# Substitutions in a minibinder against a DUF192 domain-containing protein

The target is a DUF192 domain-containing protein from Rhodospirillales.

Target sequence: MLKRIFLGLTLISLISGTSMPPVLAQSSSGVRFERSSLAIQTASKSHKFSIEIASTERQQQHGLMFRRRMAADAGMLFIYPVPQVITMWMKNTYIPLDMLFIGPDGTIVSIVQRAIPGSLETISSTEPAIAVLEVNGGTVSRLKIKRGDRINYPAFQGTR

Starting binder sequence: EVFSKEELKKIVEEYKKERGPYNSLMGVMHYLLKTSGKDLSRKEKEEIPDRLMKIMKEIFNKQ

This is the structural model for those sequences.
Amino acid sequence: MLKRIFLGLTLISLISGTSMPPVLAQSSSGVRFERSSLAIQTASKSHKFSIEIASTERQQQHGLMFRRRMAADAGMLFIYPVPQVITMWMKNTYIPLDMLFIGPDGTIVSIVQRAIPGSLETISSTEPAIAVLEVNGGTVSRLKIKRGDRINYPAFQGTR
Amino acid sequence: EVFSKEELKKIVEEYKKERGPYNSLMGVMHYLLKTSGKDLSRKEKEEIPDRLMKIMKEIFNKQ
């Protein structure tokens, strides 16, 4: 009977060999993003998205780099302190993205569809914008998002 | 090394003069690529942003 020292202690010892795979520790890219939500209001429907916020320079430089997938209703909102021509690229970005450039009142002022993964070509808004929403490539076509549609998010409501 | 530190500093200062006090790293990078007249390799394009960011912090944080 006792022979079986069975103990969860033995299991616990194995577990205490906790050299977790470095891959799991890779979430420690050192860049963290606050999470929130927004809605994209098209002509026919409001579409809710779960977003990460890139508001610091470090967050904006990192963006969606190294992500291998993103949920269909997820995205990253890059927010800037003043309206400006915003420039993006696809460095170290493995998934195709649609980019929605957003004016101070939450109106989509320009759209880039299916930006090419890994491209180092710079992509600029055609008009001053205060934010960019990056979503999966193909989202604009699937949801029929158009220039002039609005983004409902608290940062843009103060301009009403 | 396609750009010296002095050349990059000049580019950042020109960008600041033309675009006002608010500047973004990618905006400066875009300006550099459009105005330098140089044909940059992929490696060169990947390295320049870090060098620009250091210079931008010196130029914009001092004020």

All structures and binding outcomes here are computer predictions, not measurements.

1. The first variant makes K45Y, P49V and M53Y in helix 3 of the starting design, our initial reference. There K45 lies against target L120, P49 rests on target W89, and M53 grazes target E57 and Q61. The variant ranks worse and is dropped. It has no reliable pose, so the contacts cannot tell us why.

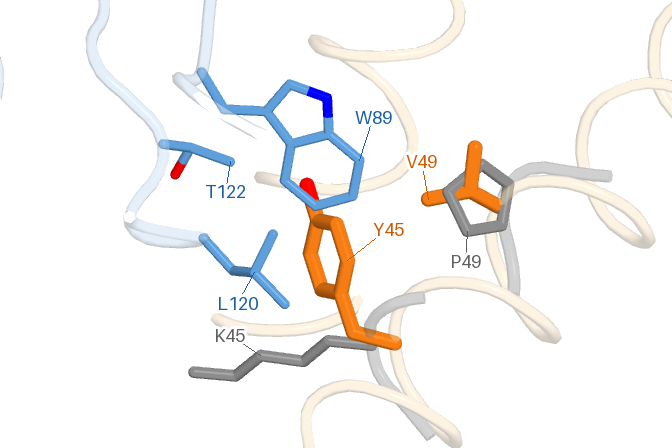
K45Y and P49V overlaid on the reference pose, with old side chains gray, new ones orange, and target W89, L120 and T122 blue. Only one of the repeated predictions is pictured each time, with dashes for its possible hydrogen bonds; the description keeps to bonds found in a majority of the models.

2. Y22L changes a loop tyrosine that lies against target V82 and Q84, while K45Y replaces the lysine beside target L120. Predicted binding is weaker. The binder's placement is again uncertain, and K45Y, common to both variants, is a plausible but unproven cause.

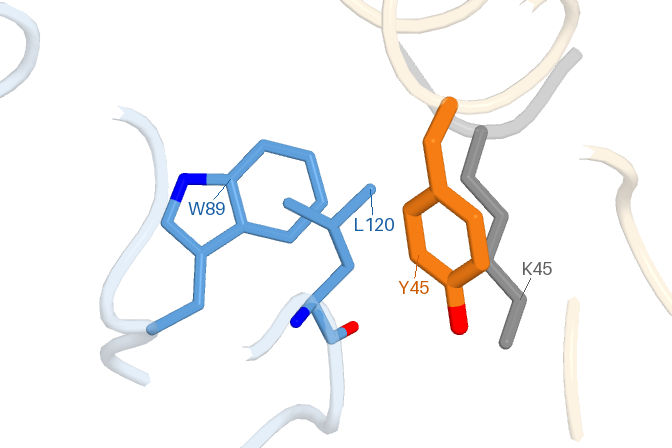
K45Y overlaid on the reference pose, with target W89 and L120.

3. L33F in helix 2 comes with R42M and E46T in helix 3. L33 just reaches target T122; R42 and E46 both contact target L120, with R42 hydrogen-bonding to the target's G118 backbone and the E46 backbone to target K91. This variant scores below the reference. No dependable pose emerges, though methionine's inability to make the arginine's hydrogen bond may contribute.

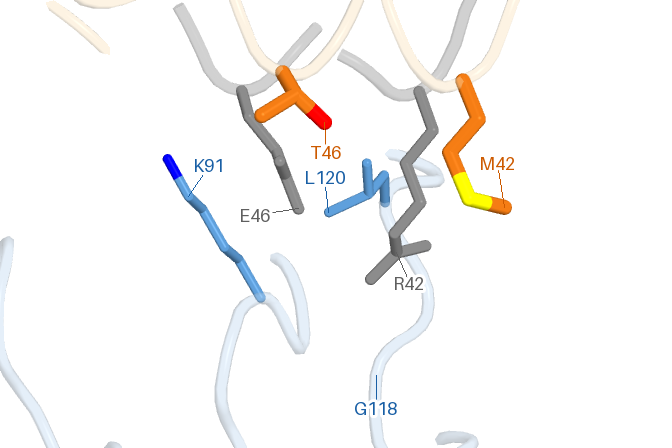
E46T and R42M with target K91, G118 and L120.

4. G27T alters a helix 2 glycine that skims target T87, E46W the glutamate against target K91 and L120, and M53S the methionine near target E57 and Q61. The ranking is about the same, so the reference stays. None of the new residues holds a steady contact, and the binder shifts. Its G20 and Y22 backbones hydrogen-bond to target E57, Y22 trades target V82 for Q61, and R42 leaves target G118 and L120. These gains and losses may cancel.

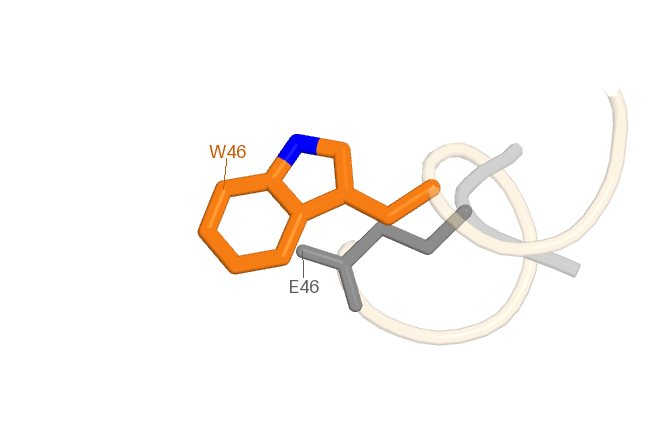
E46W with the old binder overlaid on the new pose and no target residue close enough to draw.

5. I11V in helix 1 and M56K in helix 3 replace residues with no lasting target contact. Predicted binding is essentially unchanged, and neither is kept. The new side chains also stay clear of the target, which probably explains the indifference.

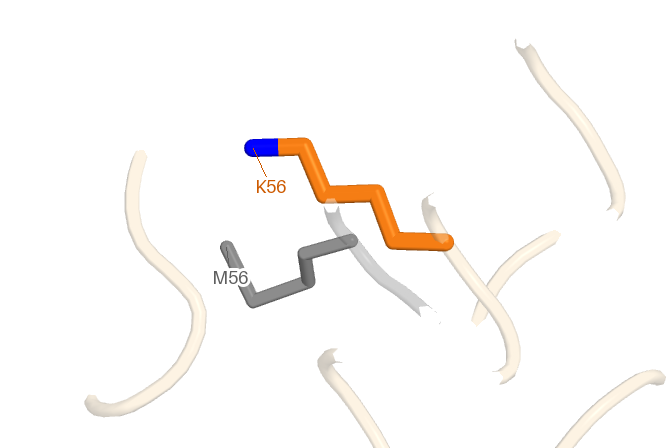
M56K, with no target residue close enough to draw.

6. L25I and M26P sit at the start of helix 2, where L25 brushes target E57 and Q61 and M26 covers target T87 and W89. The variant scores above the reference and replaces it. In a shifted pose, I25 lies against target Q61 and W89, and P26 against T87, M88 and W89, while Y22 loses target V82 and E46 stops packing against target K91. Proline is well tolerated in a helix's first turn, and its compact ring may let this segment seat more closely, although neither substitution is tested alone.

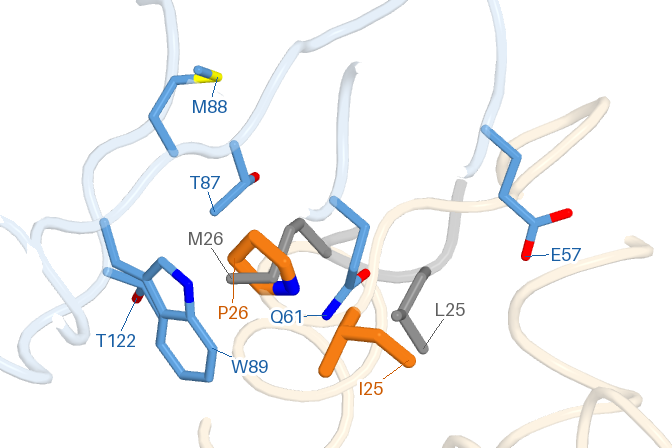
M26P and L25I with target E57, Q61, T87, M88, W89 and T122.

7. S24D and G27S flank the new pair, at positions that only graze target T87. Predicted binding is far weaker. With no trustworthy pose to inspect, an unpaired charge at 24 or crowding at 27 is only conjecture.

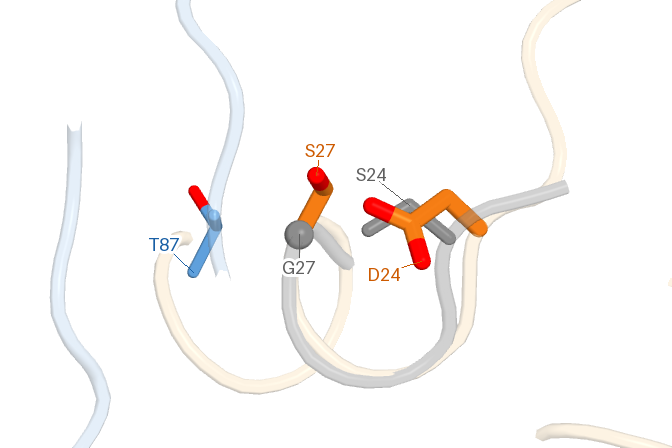
S24D and G27S with target T87.

8. G20N changes a loop glycine without steady target contact, and G27Q the glycine beside target T87. The pair ranks worse. Yet Q27 hydrogen-bonds to the target backbone at V85 and T87, binder P21 settles against target Q84, and N20 brushes it. The new bonds may not repay the cost of desolvating and ordering a glutamine, or the loop may miss its glycine.

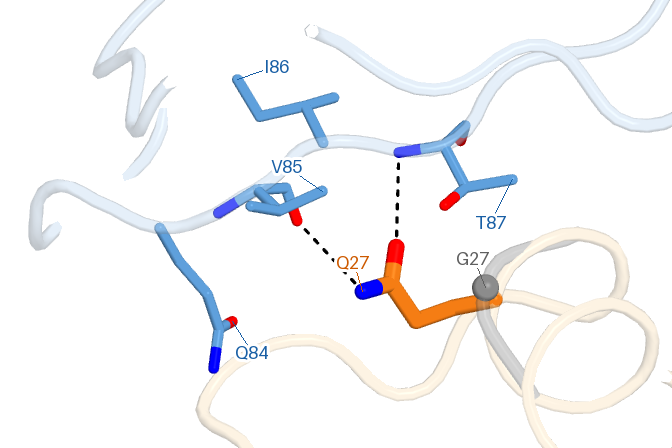
G27Q with target Q84, V85, I86 and T87.

9. I25L restores leucine where isoleucine contacts target Q61 and W89, and M53E replaces a methionine at the edge of Q61. Predicted binding is stronger, and both substitutions enter the reference. L25 keeps the same partners, E53 makes no steady contact, and binder R19 gains a hydrogen bond to target Q84. Leucine may suit the helix better than a β-branched residue, but the glutamate could also contribute.

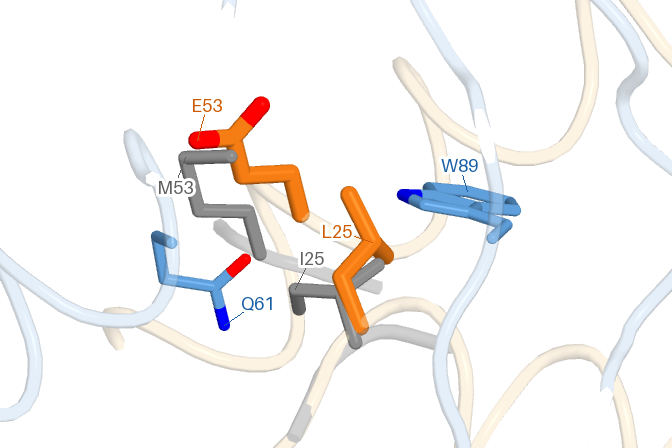
I25L and M53E with target Q61 and W89.

10. Next come R19V, P26D and E46N. R19, in helix 1, hydrogen-bonds to target Q84 and the V85 backbone; P26 sits on target T87, M88 and W89; E46 touches target L120. The variant scores far below the reference. It cannot be placed with confidence, but losing the arginine's bonds and bringing a carboxylate to a largely nonpolar patch are both likely penalties.

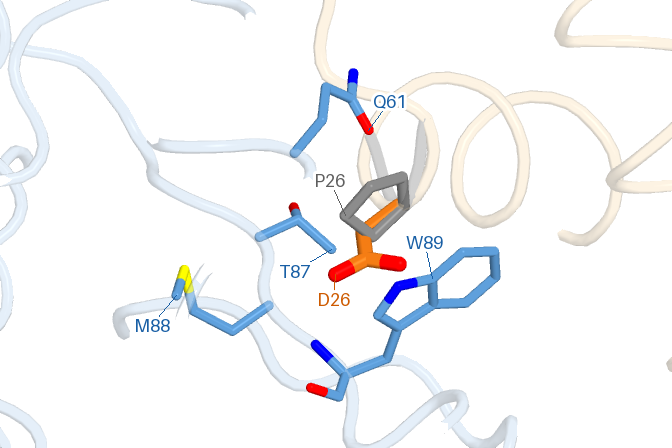
P26D overlaid on the reference pose, with target Q61, T87, M88 and W89.

11. N23Y replaces a loop asparagine that touches and hydrogen-bonds to target E57, and R42H an arginine with no steady contact in this reference. The result ranks worse. Y23 preserves both interactions with E57 and H42 remains unengaged, so the contacts leave the decline unexplained.

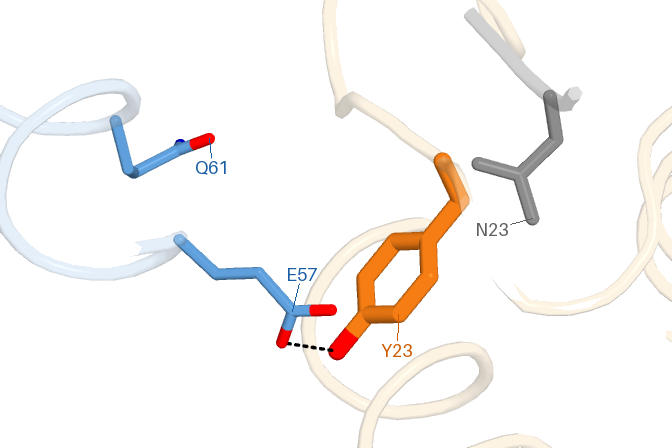
N23Y with target E57 and Q61.

12. N23F and S24D change neighboring loop residues, one bonded to target E57 and the other skimming target T87. Predicted binding weakens. F23 bonds to E57 through its backbone and leans on target Q61, D24 still skims T87, and binder H30 gains target S124. Both variants carrying S24D have lost ground, which casts suspicion on the aspartate without isolating it.

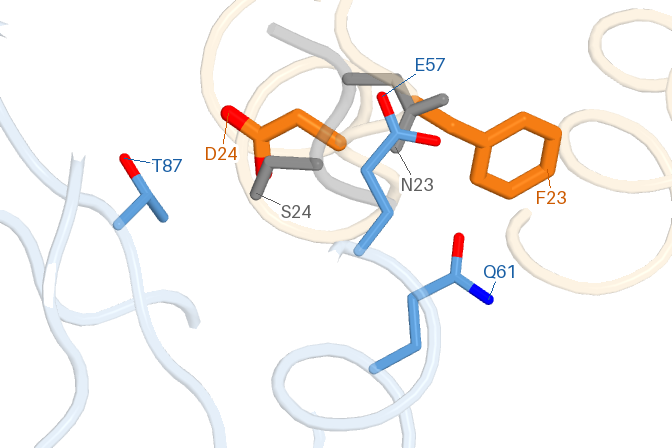
N23F and S24D with target E57, Q61 and T87.

13. L25Y enlarges the leucine against target Q61 and W89, while K45R replaces a lysine that now forms a salt bridge with target E121. This variant ranks far worse. Y25 keeps both partners and binder E53 gains a salt bridge to target K91, but R45 loses E121 and only grazes target L120. The broken ion pair, the bulkier ring, or both could be responsible.

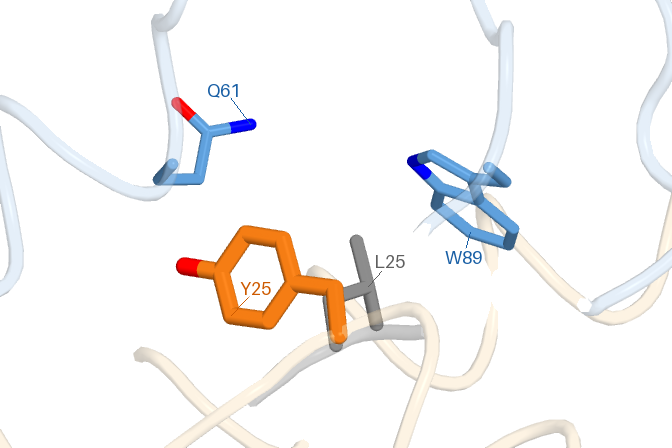
L25Y with target Q61 and W89.

14. P26V replaces the proline on target T87, M88 and W89, and K45N the lysine paired with target E121. Predicted binding is much weaker. No reliable pose results; asparagine cannot form the salt bridge, and valine may not reproduce the proline's fit.

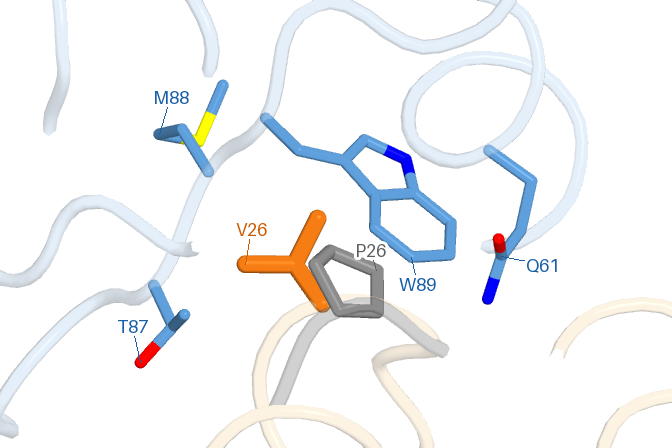
P26V overlaid on the reference pose, with target Q61, T87, M88 and W89.

15. P21G and K62F change loop residues without steady target contacts, and P49A the helix 3 proline on target W89. The variant scores above the reference, and all three are carried forward. A49 retains W89, F62 gains a contact with target Q61, and G21 stays unengaged. Removing a proline from within a helix and adding an aromatic contact could each help, but the three effects cannot be separated.

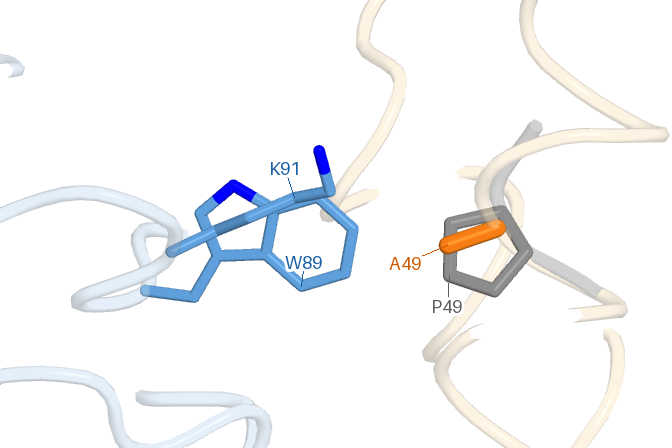
P49A with target W89 and K91.

16. N23Y and G27Q replace the asparagine bonded to target E57 and the glycine near target T87. Together they rank worse than the reference. Y23 now scarcely reaches E57, while Q27 lies against T87 and bonds to the target's V85 backbone. Binder R19 loses its own bond to that backbone, suggesting that the glutamine displaces a useful interaction.

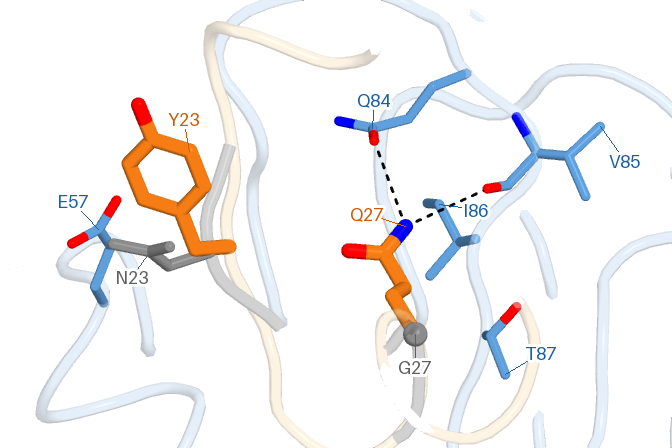
G27Q and N23Y with target E57, Q84, V85, I86 and T87.

17. N23Y again removes the asparagine on target E57, this time with K9E at a noncontacting position in helix 1. The variant scores about level with the reference and is not kept. E9 makes no steady contact and Y23 only brushes E57. That hydrogen bond therefore seems dispensable, pointing to R42H and G27Q as the likelier liabilities in variants 11 and 16.

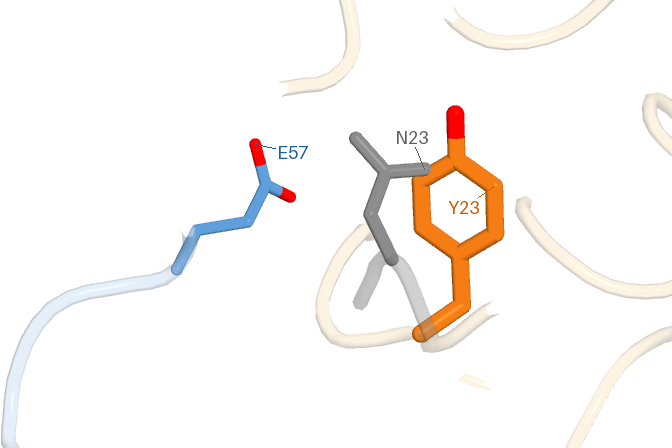
N23Y with target E57.

18. G27Q is combined with R42H and K54E. G27 skims target T87, R42 here bonds to the target's G118 backbone and touches L120, and K54 in helix 3 has no steady partner. Predicted binding is weaker. Q27 contacts T87 and bonds to its side chain and backbone, but binder R19 again loses target V85. H42 keeps only L120, and E54 stays unengaged. The lost backbone bonds may outweigh the new ones.

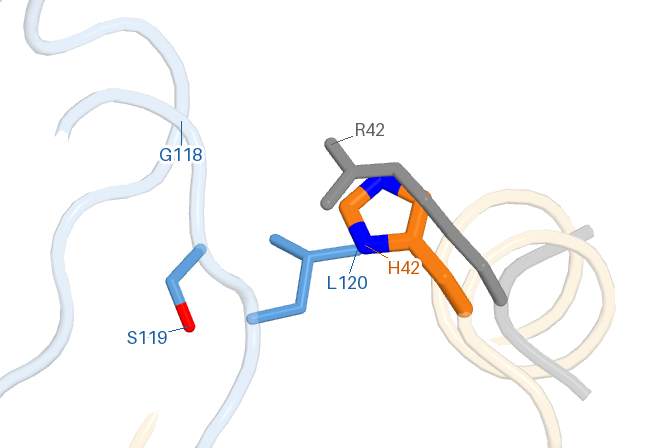
R42H with target G118, S119 and L120.

The best design is variant 15, which ranks far better than the start and has a confidently predicted interface. It carries P21G, M26P, P49A, M53E and K62F, with position 25 back at leucine.

Final binder sequence: EVFSKEELKKIVEEYKKERGGYNSLPGVMHYLLKTSGKDLSRKEKEEIADRLEKIMKEIFNFQ

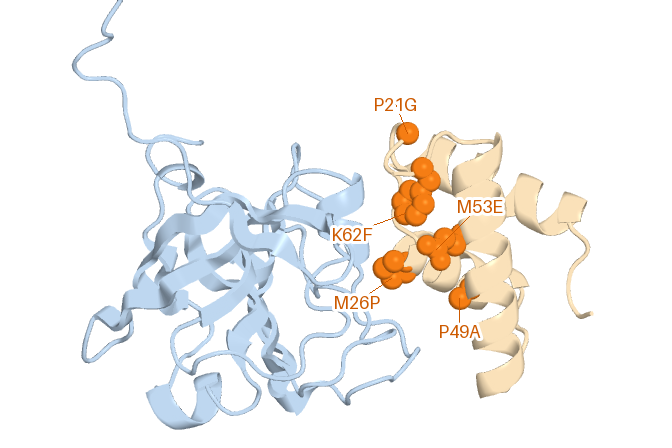
The final complex, with the target pale blue, the binder pale orange, and side chains that differ from the start as orange spheres.

The predictions favor compact nonpolar packing around target W89, supplied by binder L25, P26, M29 and A49. Proline at 26 also reaches target T87 and M88, with H30 alongside, hydrogen-bonded to target T122. Aromatics sit at the flanks: binder Y22 against target Y80 and Q84, and F62 against target Q61.

They also favor long basic side chains with specific partners: R19 for target Q84 and the V85 backbone, R42 for the target's G118 backbone, and K45 for target E121. Binder position 23 appears to tolerate tyrosine, and the changes tried at 9, 11 and 56 make little difference.

Although the substitutions all come in combinations, the predictions argue against replacing K45, and against aspartate at 24, tyrosine at 25, aspartate or valine at 26, and histidine at 42. Glycine is the safest choice at 27: glutamine there repeatedly adds hydrogen bonds, yet every variant carrying it has weaker predicted binding.